# Designing a minibinder against a PAS domain-containing protein

The target is a PAS domain-containing protein from Pseudomonadota, and the sequence used here may be just one domain of it. The site is a largely hydrophobic surface of β-strands, bordered by loops and helices. All structures here are predictions, and every verdict on binding is computed from them rather than measured.

Target sequence: MIADSAVAAVVTNPRLPDNPIVACNDAFVALTGYAQDEVIGRNCRFLSGADTEGAAIDTIRGALKAQRPVLVELFNYRKDGTGFRNAVMIAPIFGADGALDWYLGSQVAVEDAGVPRRDEATALIATLTDRQRAVLTGMAEGQLNKQIAFDLGLTERTVKMHRAAMLRALGARTAADAIRLAIEAGL

Starting binder, 65 residues: MNLDKIRKEVYRYGGLRIFIFYDEETNSPFVFMAPEDEEDDEEVAEELLEEWKRFRERFGDDFFR

Structure prediction before any mutation:
Amino acid sequence: MIADSAVAAVVTNPRLPDNPIVACNDAFVALTGYAQDEVIGRNCRFLSGADTEGAAIDTIRGALKAQRPVLVELFNYRKDGTGFRNAVMIAPIFGADGALDWYLGSQVAVEDAGVPRRDEATALIATLTDRQRAVLTGMAEGQLNKQIAFDLGLTERTVKMHRAAMLRALGARTAADAIRLAIEAGL
Amino acid sequence: MNLDKIRKEVYRYGGLRIFIFYDEETNSPFVFMAPEDEEDDEEVAEELLEEWKRFRERFGDDFFR
Repeated sequence: MIADSAVAAVVTNPRLPDNPIVACNDAFVALTGYAQDEVIGRNCRFLSGADTEGAAIDTIRGALKAQRPVLVELFNYRKDGTGFRNAVMIAPIFGADGALDWYLGSQVAVEDAGVPRRDEATALIATLTDRQRAVLTGMAEGQLNKQIAFDLGLTERTVKMHRAAMLRALGARTAADAIRLAIEAGL
Repeated sequence: MNLDKIRKEVYRYGGLRIFIFYDEETNSPFVFMAPEDEEDDEEVAEELLEEWKRFRERFGDDFFR
């Protein structure tokens, strides 16, 4: 059954040239006005146009190269030429062997800028210690505490303590706040 | 898809919901973003997991294996 999801979504394959869309849902078709067969095989940049922010495109490109999640807001265009503010979340999907398999993208049309400022996020991230930054990076990559602990040569208990200290240093009340700040900073 | 093997966390951000699903078998989370609306988090999460299942069915024969 084709999805009735309220959330526009695409899956891309980074192992193919130019990271093309290999799947999308009906909500994406409804949001953009492009039929599924017009979307498959294309890079999402086809939504870009004259007023699309080059800095946002660069932020996405950098995050994809780093294999990290990214949340940006940018001006995009539907098939009929109508512009809209598109809040885009893109995150990597890793296989059981740890290799990058796909990216999953979600899109929401927004009426105004709902994404917080990057400059503020960058300044907060700069206050972290090297260990706190390493933990935040692992969280933003979707690693479990056990995986972070293994990669850093620490115990899970020590990782949990660094997460708490990192949250306090960022002024973040939740893991989602910290992940938001990392995404905004392009980490 | 085995829902008993999928954990979820929901975070709110600027009128948006960020759903982080943890698939312990692949050792990798997958992340969706959804708007705030009248549907509660559990209802939206169920829809998103069904969407992920449909995407996964398309990739079952993927050459990445």

The binder begins with three strands and a helix against this site. Each mutant is built on the reference, the best design so far, and compared with it. Substitutions are always in the binder.

## 1. T26M + F59Q

Loop residue T26 has no steady contact, while F59, on the helix, rests against target V11, V22, A23 and W102. The variant's predicted engagement with the target fades, and it yields no reliable pose. Polar glutamine plausibly suits that hydrophobic patch poorly, though T26M may contribute.

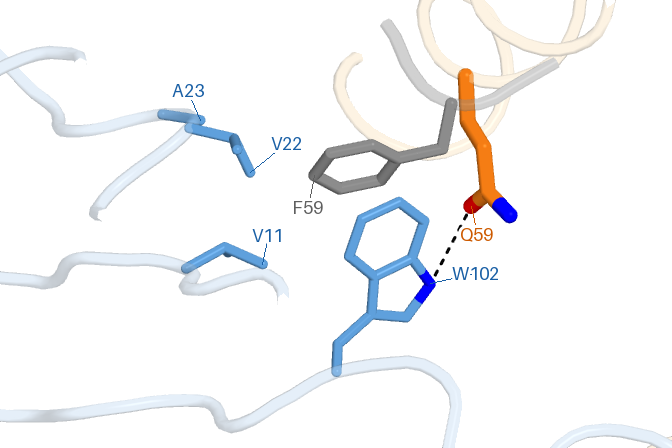
F59Q beside target V11, V22, A23 and W102, with the old side chain gray, the new one orange and target residues blue. Here and below, any dashes link polar atoms that lie close in one sampled model; the description keeps to bonds found in a majority of the models.

## 2. A34F + R58M + F59W

A34, on the third strand, grazes target V7 and V108. Helix residue R58 lies against target A23, and F59 covers its hydrophobic patch. Honestly, this mutant looks like a large step backward in the predictions. It cannot be placed with confidence. Crowding by the bigger rings at 34 or 59 is a possible cause.

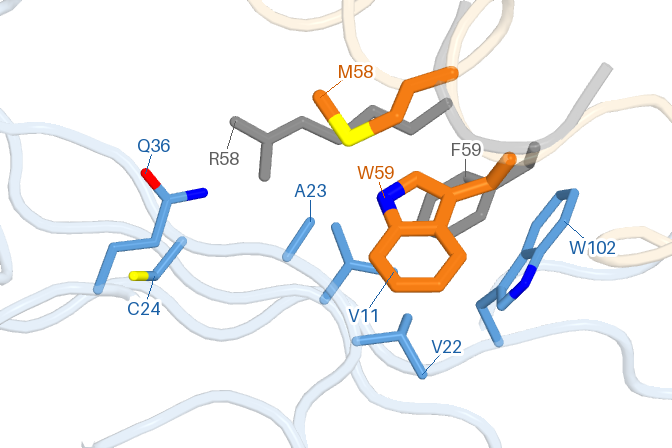
F59W and R58M laid onto the earlier pose, near target V11, V22, A23, C24, Q36 and W102.

## 3. V31I + E50A

V31, on the third strand, sits against target M89 and A91, while helix residue E50 has no lasting partner. Predicted binding after V31I + E50A is stronger, and this becomes the reference.

I31 keeps the same partners and A50 finds none. Binder E51 loses its hydrogen bond to target N25, and binder F64 leaves target W102. Isoleucine may fill the space better, but the contacts do not explain the gain.

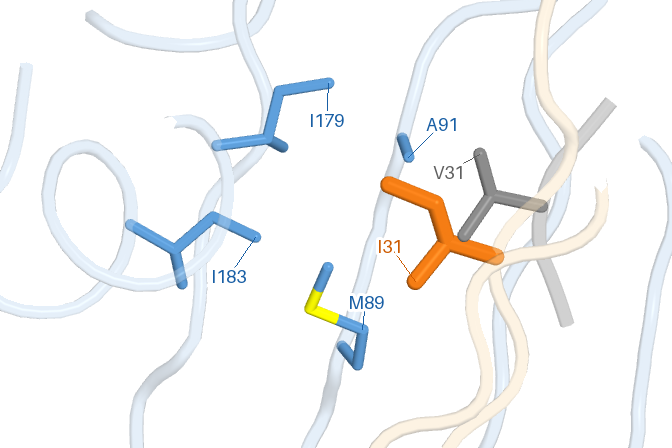
V31I with target M89, A91, I179 and I183.

## 4. G14F + D37I

Both sit in loops: G14 brushes target A113 and G114, and D37 makes no steady contact. G14F + D37I: a far worse binder, by prediction. No trustworthy pose emerges. Glycine permits backbone angles that phenylalanine resists, so a strained turn is one possibility. Exposing a hydrophobic isoleucine is another.

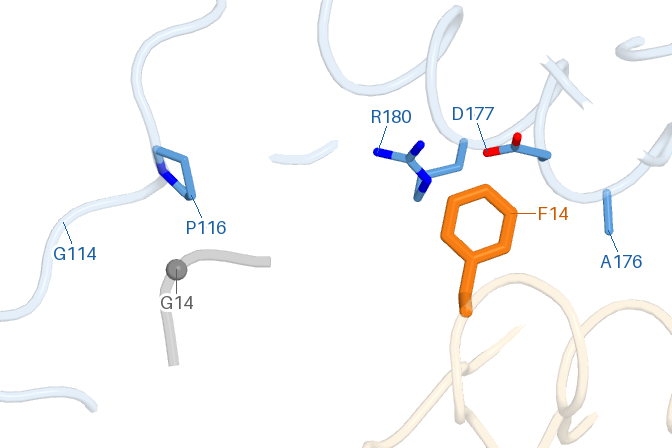
G14F laid onto the earlier pose, near target G114, P116, A176, D177 and R180.

## 5. Y13K + I20K + F55H

Strand residue Y13 meets target L71, V115, P116 and E184, and strand residue I20 meets target A176 and I179. On the helix, F55 covers target A9, V11, A23 and C24. The variant's computed engagement falls sharply, leaving no dependable pose. Three mostly hydrophobic contacts receive charged or polar side chains at once, so their effects cannot be separated.

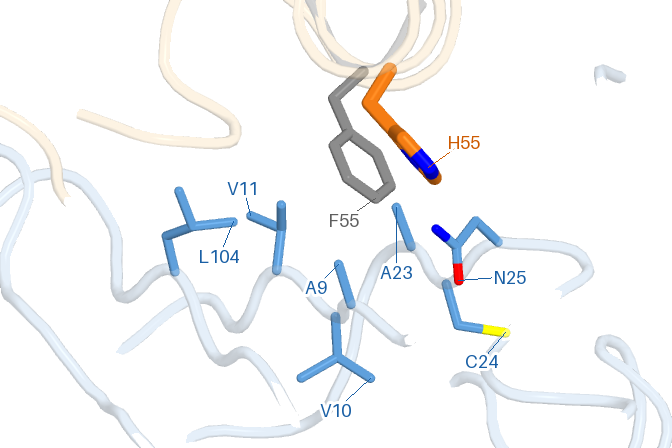
F55H laid onto the earlier pose, among target A9, V10, V11, A23, C24, N25 and L104.

## 6. M33L + E47K

M33, on the third strand, touches target L71, A87 to M89 and S106 to V108, with a backbone hydrogen bond to S106. Helix residue E47 skims target A6. The mutant looks like an improvement in the predictions and becomes the reference.

L33 keeps the hydrogen bond and target L71, A87, M89 and V108. K47 approaches target D4, binder E51 regains its bond to target N25, and binder Y13 leaves target V115 and P116. Leucine's lower flexibility may help, as may a positive charge near the aspartate.

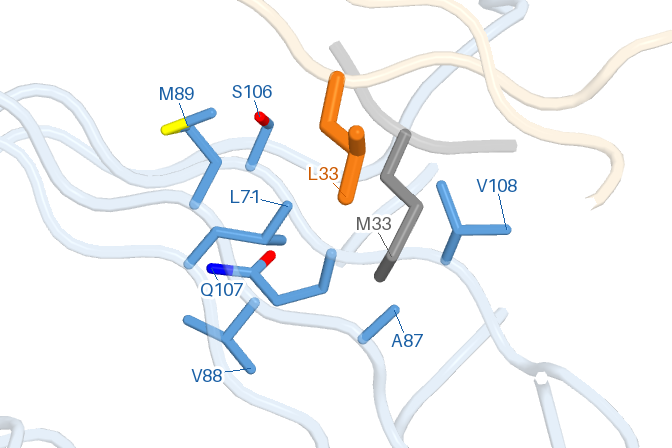
M33L with target L71, A87, V88, M89, S106, Q107 and V108.

## 7. K8M + R58M + F59L

K8, on the first strand, has no steady partner. R58 still touches target A23, and F59 target V11, V22, A23 and W102. Binding after these substitutions is predicted to be stronger, and all three carry forward.

M8 stays clear of the target, M58 keeps A23, and L59 keeps V11, V22 and W102. Binder S28 gains target I93, while binder R65 comes near the like-charged target R15. The patch may prefer a moderately sized hydrophobe at 59, although no substitution is isolated. R58M also appeared in mutant 2, so its companions probably caused that drop.

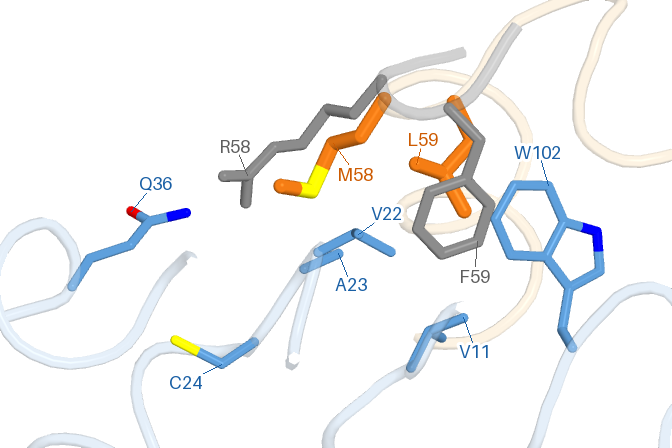
F59L and R58M with target V11, V22, A23, C24, Q36 and W102.

## 8. L3P + D40S

Neither L3 nor D40, both in loops, holds on to the target. L3P + D40S: essentially no change in predicted binding, so the reference stays. The new residues also make no lasting contact, which probably explains the tolerance.

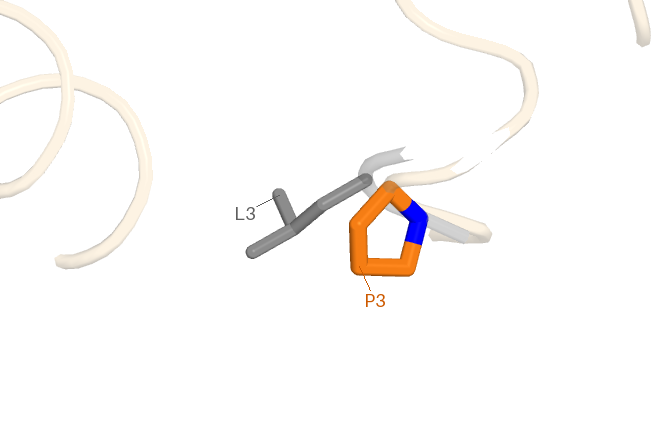
L3P with the old binder laid onto the new pose and no target residue close enough to draw.

## 9. I20D + I31P + F64P

I20 rests on target A176, I31 lies against target P69, M89 and A91, and loop residue F64 has no steady contact. The variant's modelled engagement remains about steady, and the reference is kept.

The pose shifts. D20 loses A176, P31 retains M89 and A91, and P64 stays free. Binder S28 leaves target I93, and binder F55 leaves target L104. The contact at 20 appears dispensable.

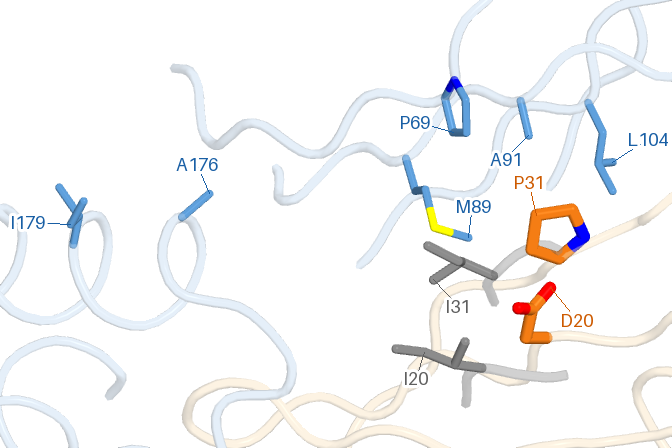
I31P and I20D with target P69, M89, A91, L104, A176 and I179.

## 10. S28V + I31P

Loop residue S28 touches target I93 and F94 and hydrogen-bonds to the F94 backbone. I31 meets target P69, M89 and A91. Honestly, the predictions make this mutant look like a step backward.

V28 only grazes F94, and P31 again keeps M89 and A91. Binder R65 moves away from target R15. Since mutant 9 tolerated I31P, suspicion falls on valine, which is bulkier than serine and lacks its hydroxyl. The two backgrounds differ, however.

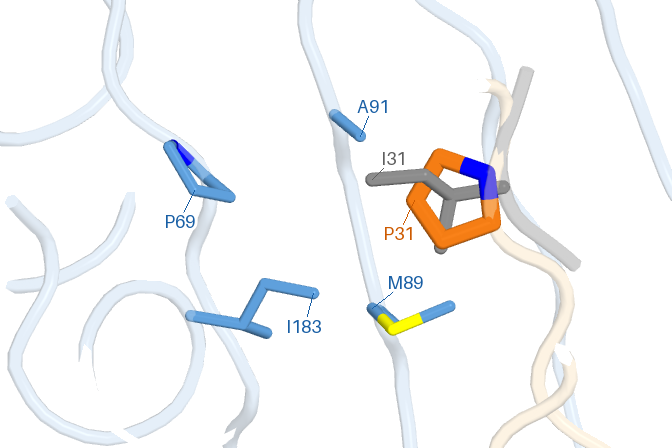
I31P with target P69, M89, A91 and I183.

## 11. P29R + F64P

Loop residue P29 lightly touches target P92 and I93, while F64 has no regular partner. Computed binding after P29R + F64P is about the same, and neither substitution is kept.

In a shifted pose, R29 brushes target P69, P92 and I93, P64 brushes target W102, and binder R65 settles against W102. Binder S28 loses its contacts, including the hydrogen bond, so losing that bond may not be enough to explain mutant 10.

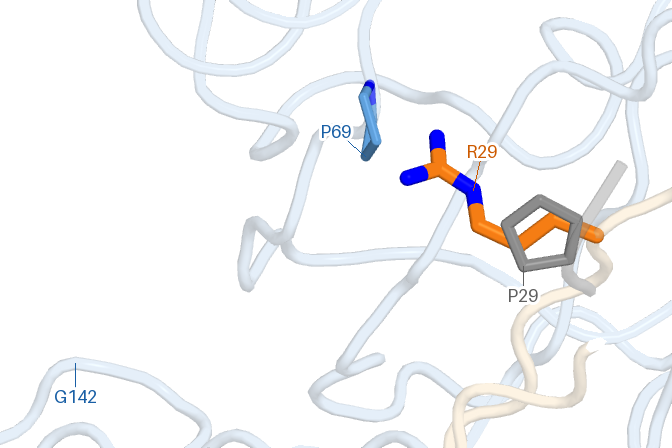
P29R with target P69 and G142.

## 12. M1L + G15R + D37T

M1, G15 and D37 are loop residues without steady target contacts. M1L + G15R + D37T: about the same predicted binding, leaving the reference in place. The replacements find no partners either. Position 37 evidently need not be aspartate, which points toward G14F in mutant 4 without clearing isoleucine.

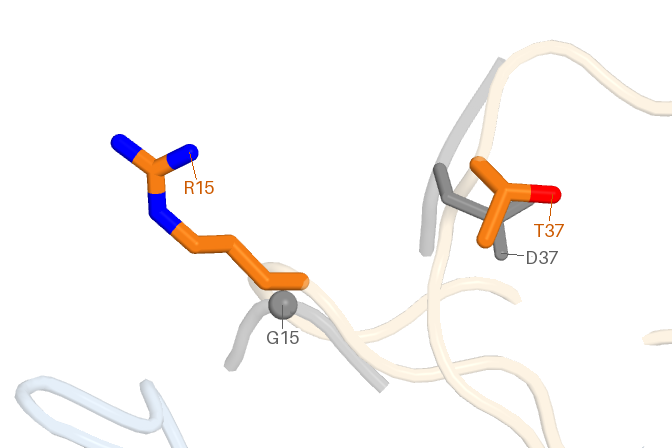
G15R and D37T, with no target residue near enough to draw.

## 13. I20Y + I31M

I20 touches target A176, and I31 spans target P69, M89 and A91. The variant's engagement is expected to hold roughly steady, so the reference stands.

Y20 has no lasting contact, M31 keeps P69 and A91, and binder S28 again loses target I93 and F94. This edge of the interface seems to accommodate several arrangements.

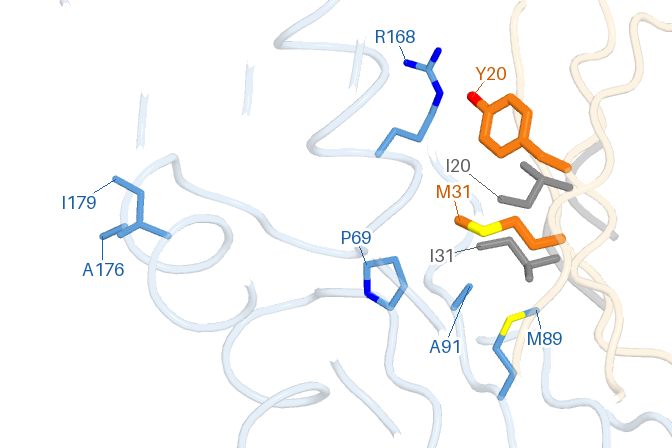
I31M and I20Y with target P69, M89, A91, R168, A176 and I179.

## 14. Y11D + L59M + F63L

Strand residue Y11 lies against target D177 and R180, and L59 against target V11, V22 and W102. Loop residue F63 touches W102 and bonds to it through the backbone. In the predictions this mutant looks like a wash, and it is not carried forward.

The pose moves. D11 hydrogen-bonds to target N145 and forms a salt bridge with K160, but sits near the like-charged E156. Binder E9 and Y22 pick up target K146. M59 keeps target V11 and W102, L63 touches W102 without the bond, and binder L48 leaves target V7. Gains and losses may cancel.

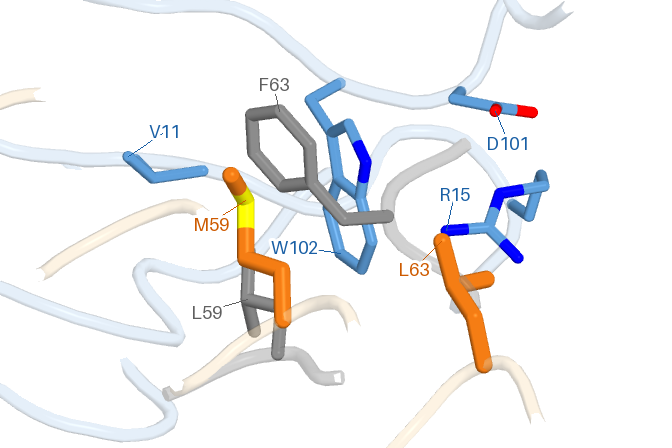
L59M and F63L with target V11, R15, D101 and W102, the old binder laid onto the new pose.

## 15. P35F + K47N + W52E

P35, on the third strand, touches target V108. On the helix, K47 forms a salt bridge with target D4, and W52 rests on target I93 and L104. Predicted binding after these substitutions is far weaker, with no convincing pose. Putting a charge against hydrophobic residues at 52 is a likely cause, though added bulk at 35 and the lost salt bridge could also matter.

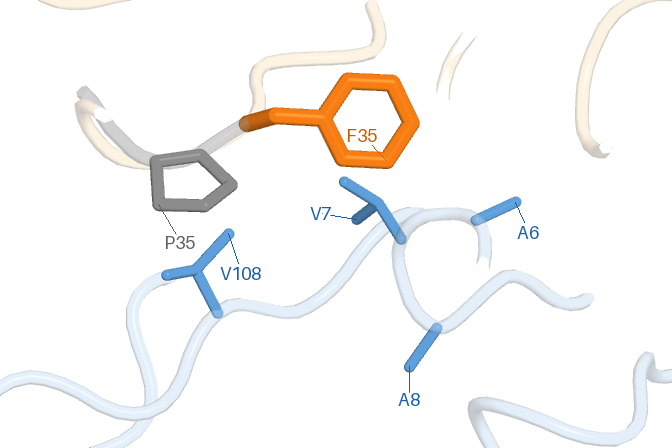
P35F laid onto the earlier pose, near target A6, V7, A8 and V108.

## What this target wants

The best design is mutant 7, which carries K8M + V31I + M33L + E47K + E50A + R58M + F59L. It is predicted to bind far better than the starting binder, with a confidently modelled interface.

Final sequence: MNLDKIRMEVYRYGGLRIFIFYDEETNSPFIFLAPEDEEDDEEVAEKLLAEWKRFREMLGDDFFR

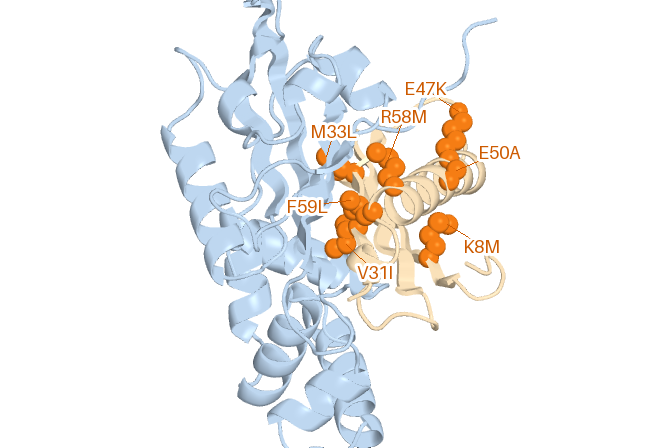
The whole final complex, with the target pale blue, the binder pale orange and side chains that differ from the start as orange spheres.

The predictions favor hydrophobic coverage of the target's strands. The binder's third strand supplies I31 against target M89 and A91, F32 against target A9 and L104, and L33 against target L71 and V108, with a backbone bond to target S106. Its helix supplies aromatic W52 over target I93 and L104, aromatic F55 over target A9, V11 and A23, and leucine or methionine at 59 against target V11 and W102.

At the rim, the favored design places binder K47 by target D4, E51 by target N25 and a small S28 by target F94. Binder positions 20 and 31 accept some variety, as do most of the tested loop positions that lack contacts.

The predictions disfavor mutants with polar or charged residues at binder positions 52, 55 or 59, larger rings at 14, 34, 35 or 59, or valine at 28. Each of these came with other substitutions, so the individual preferences remain inferences.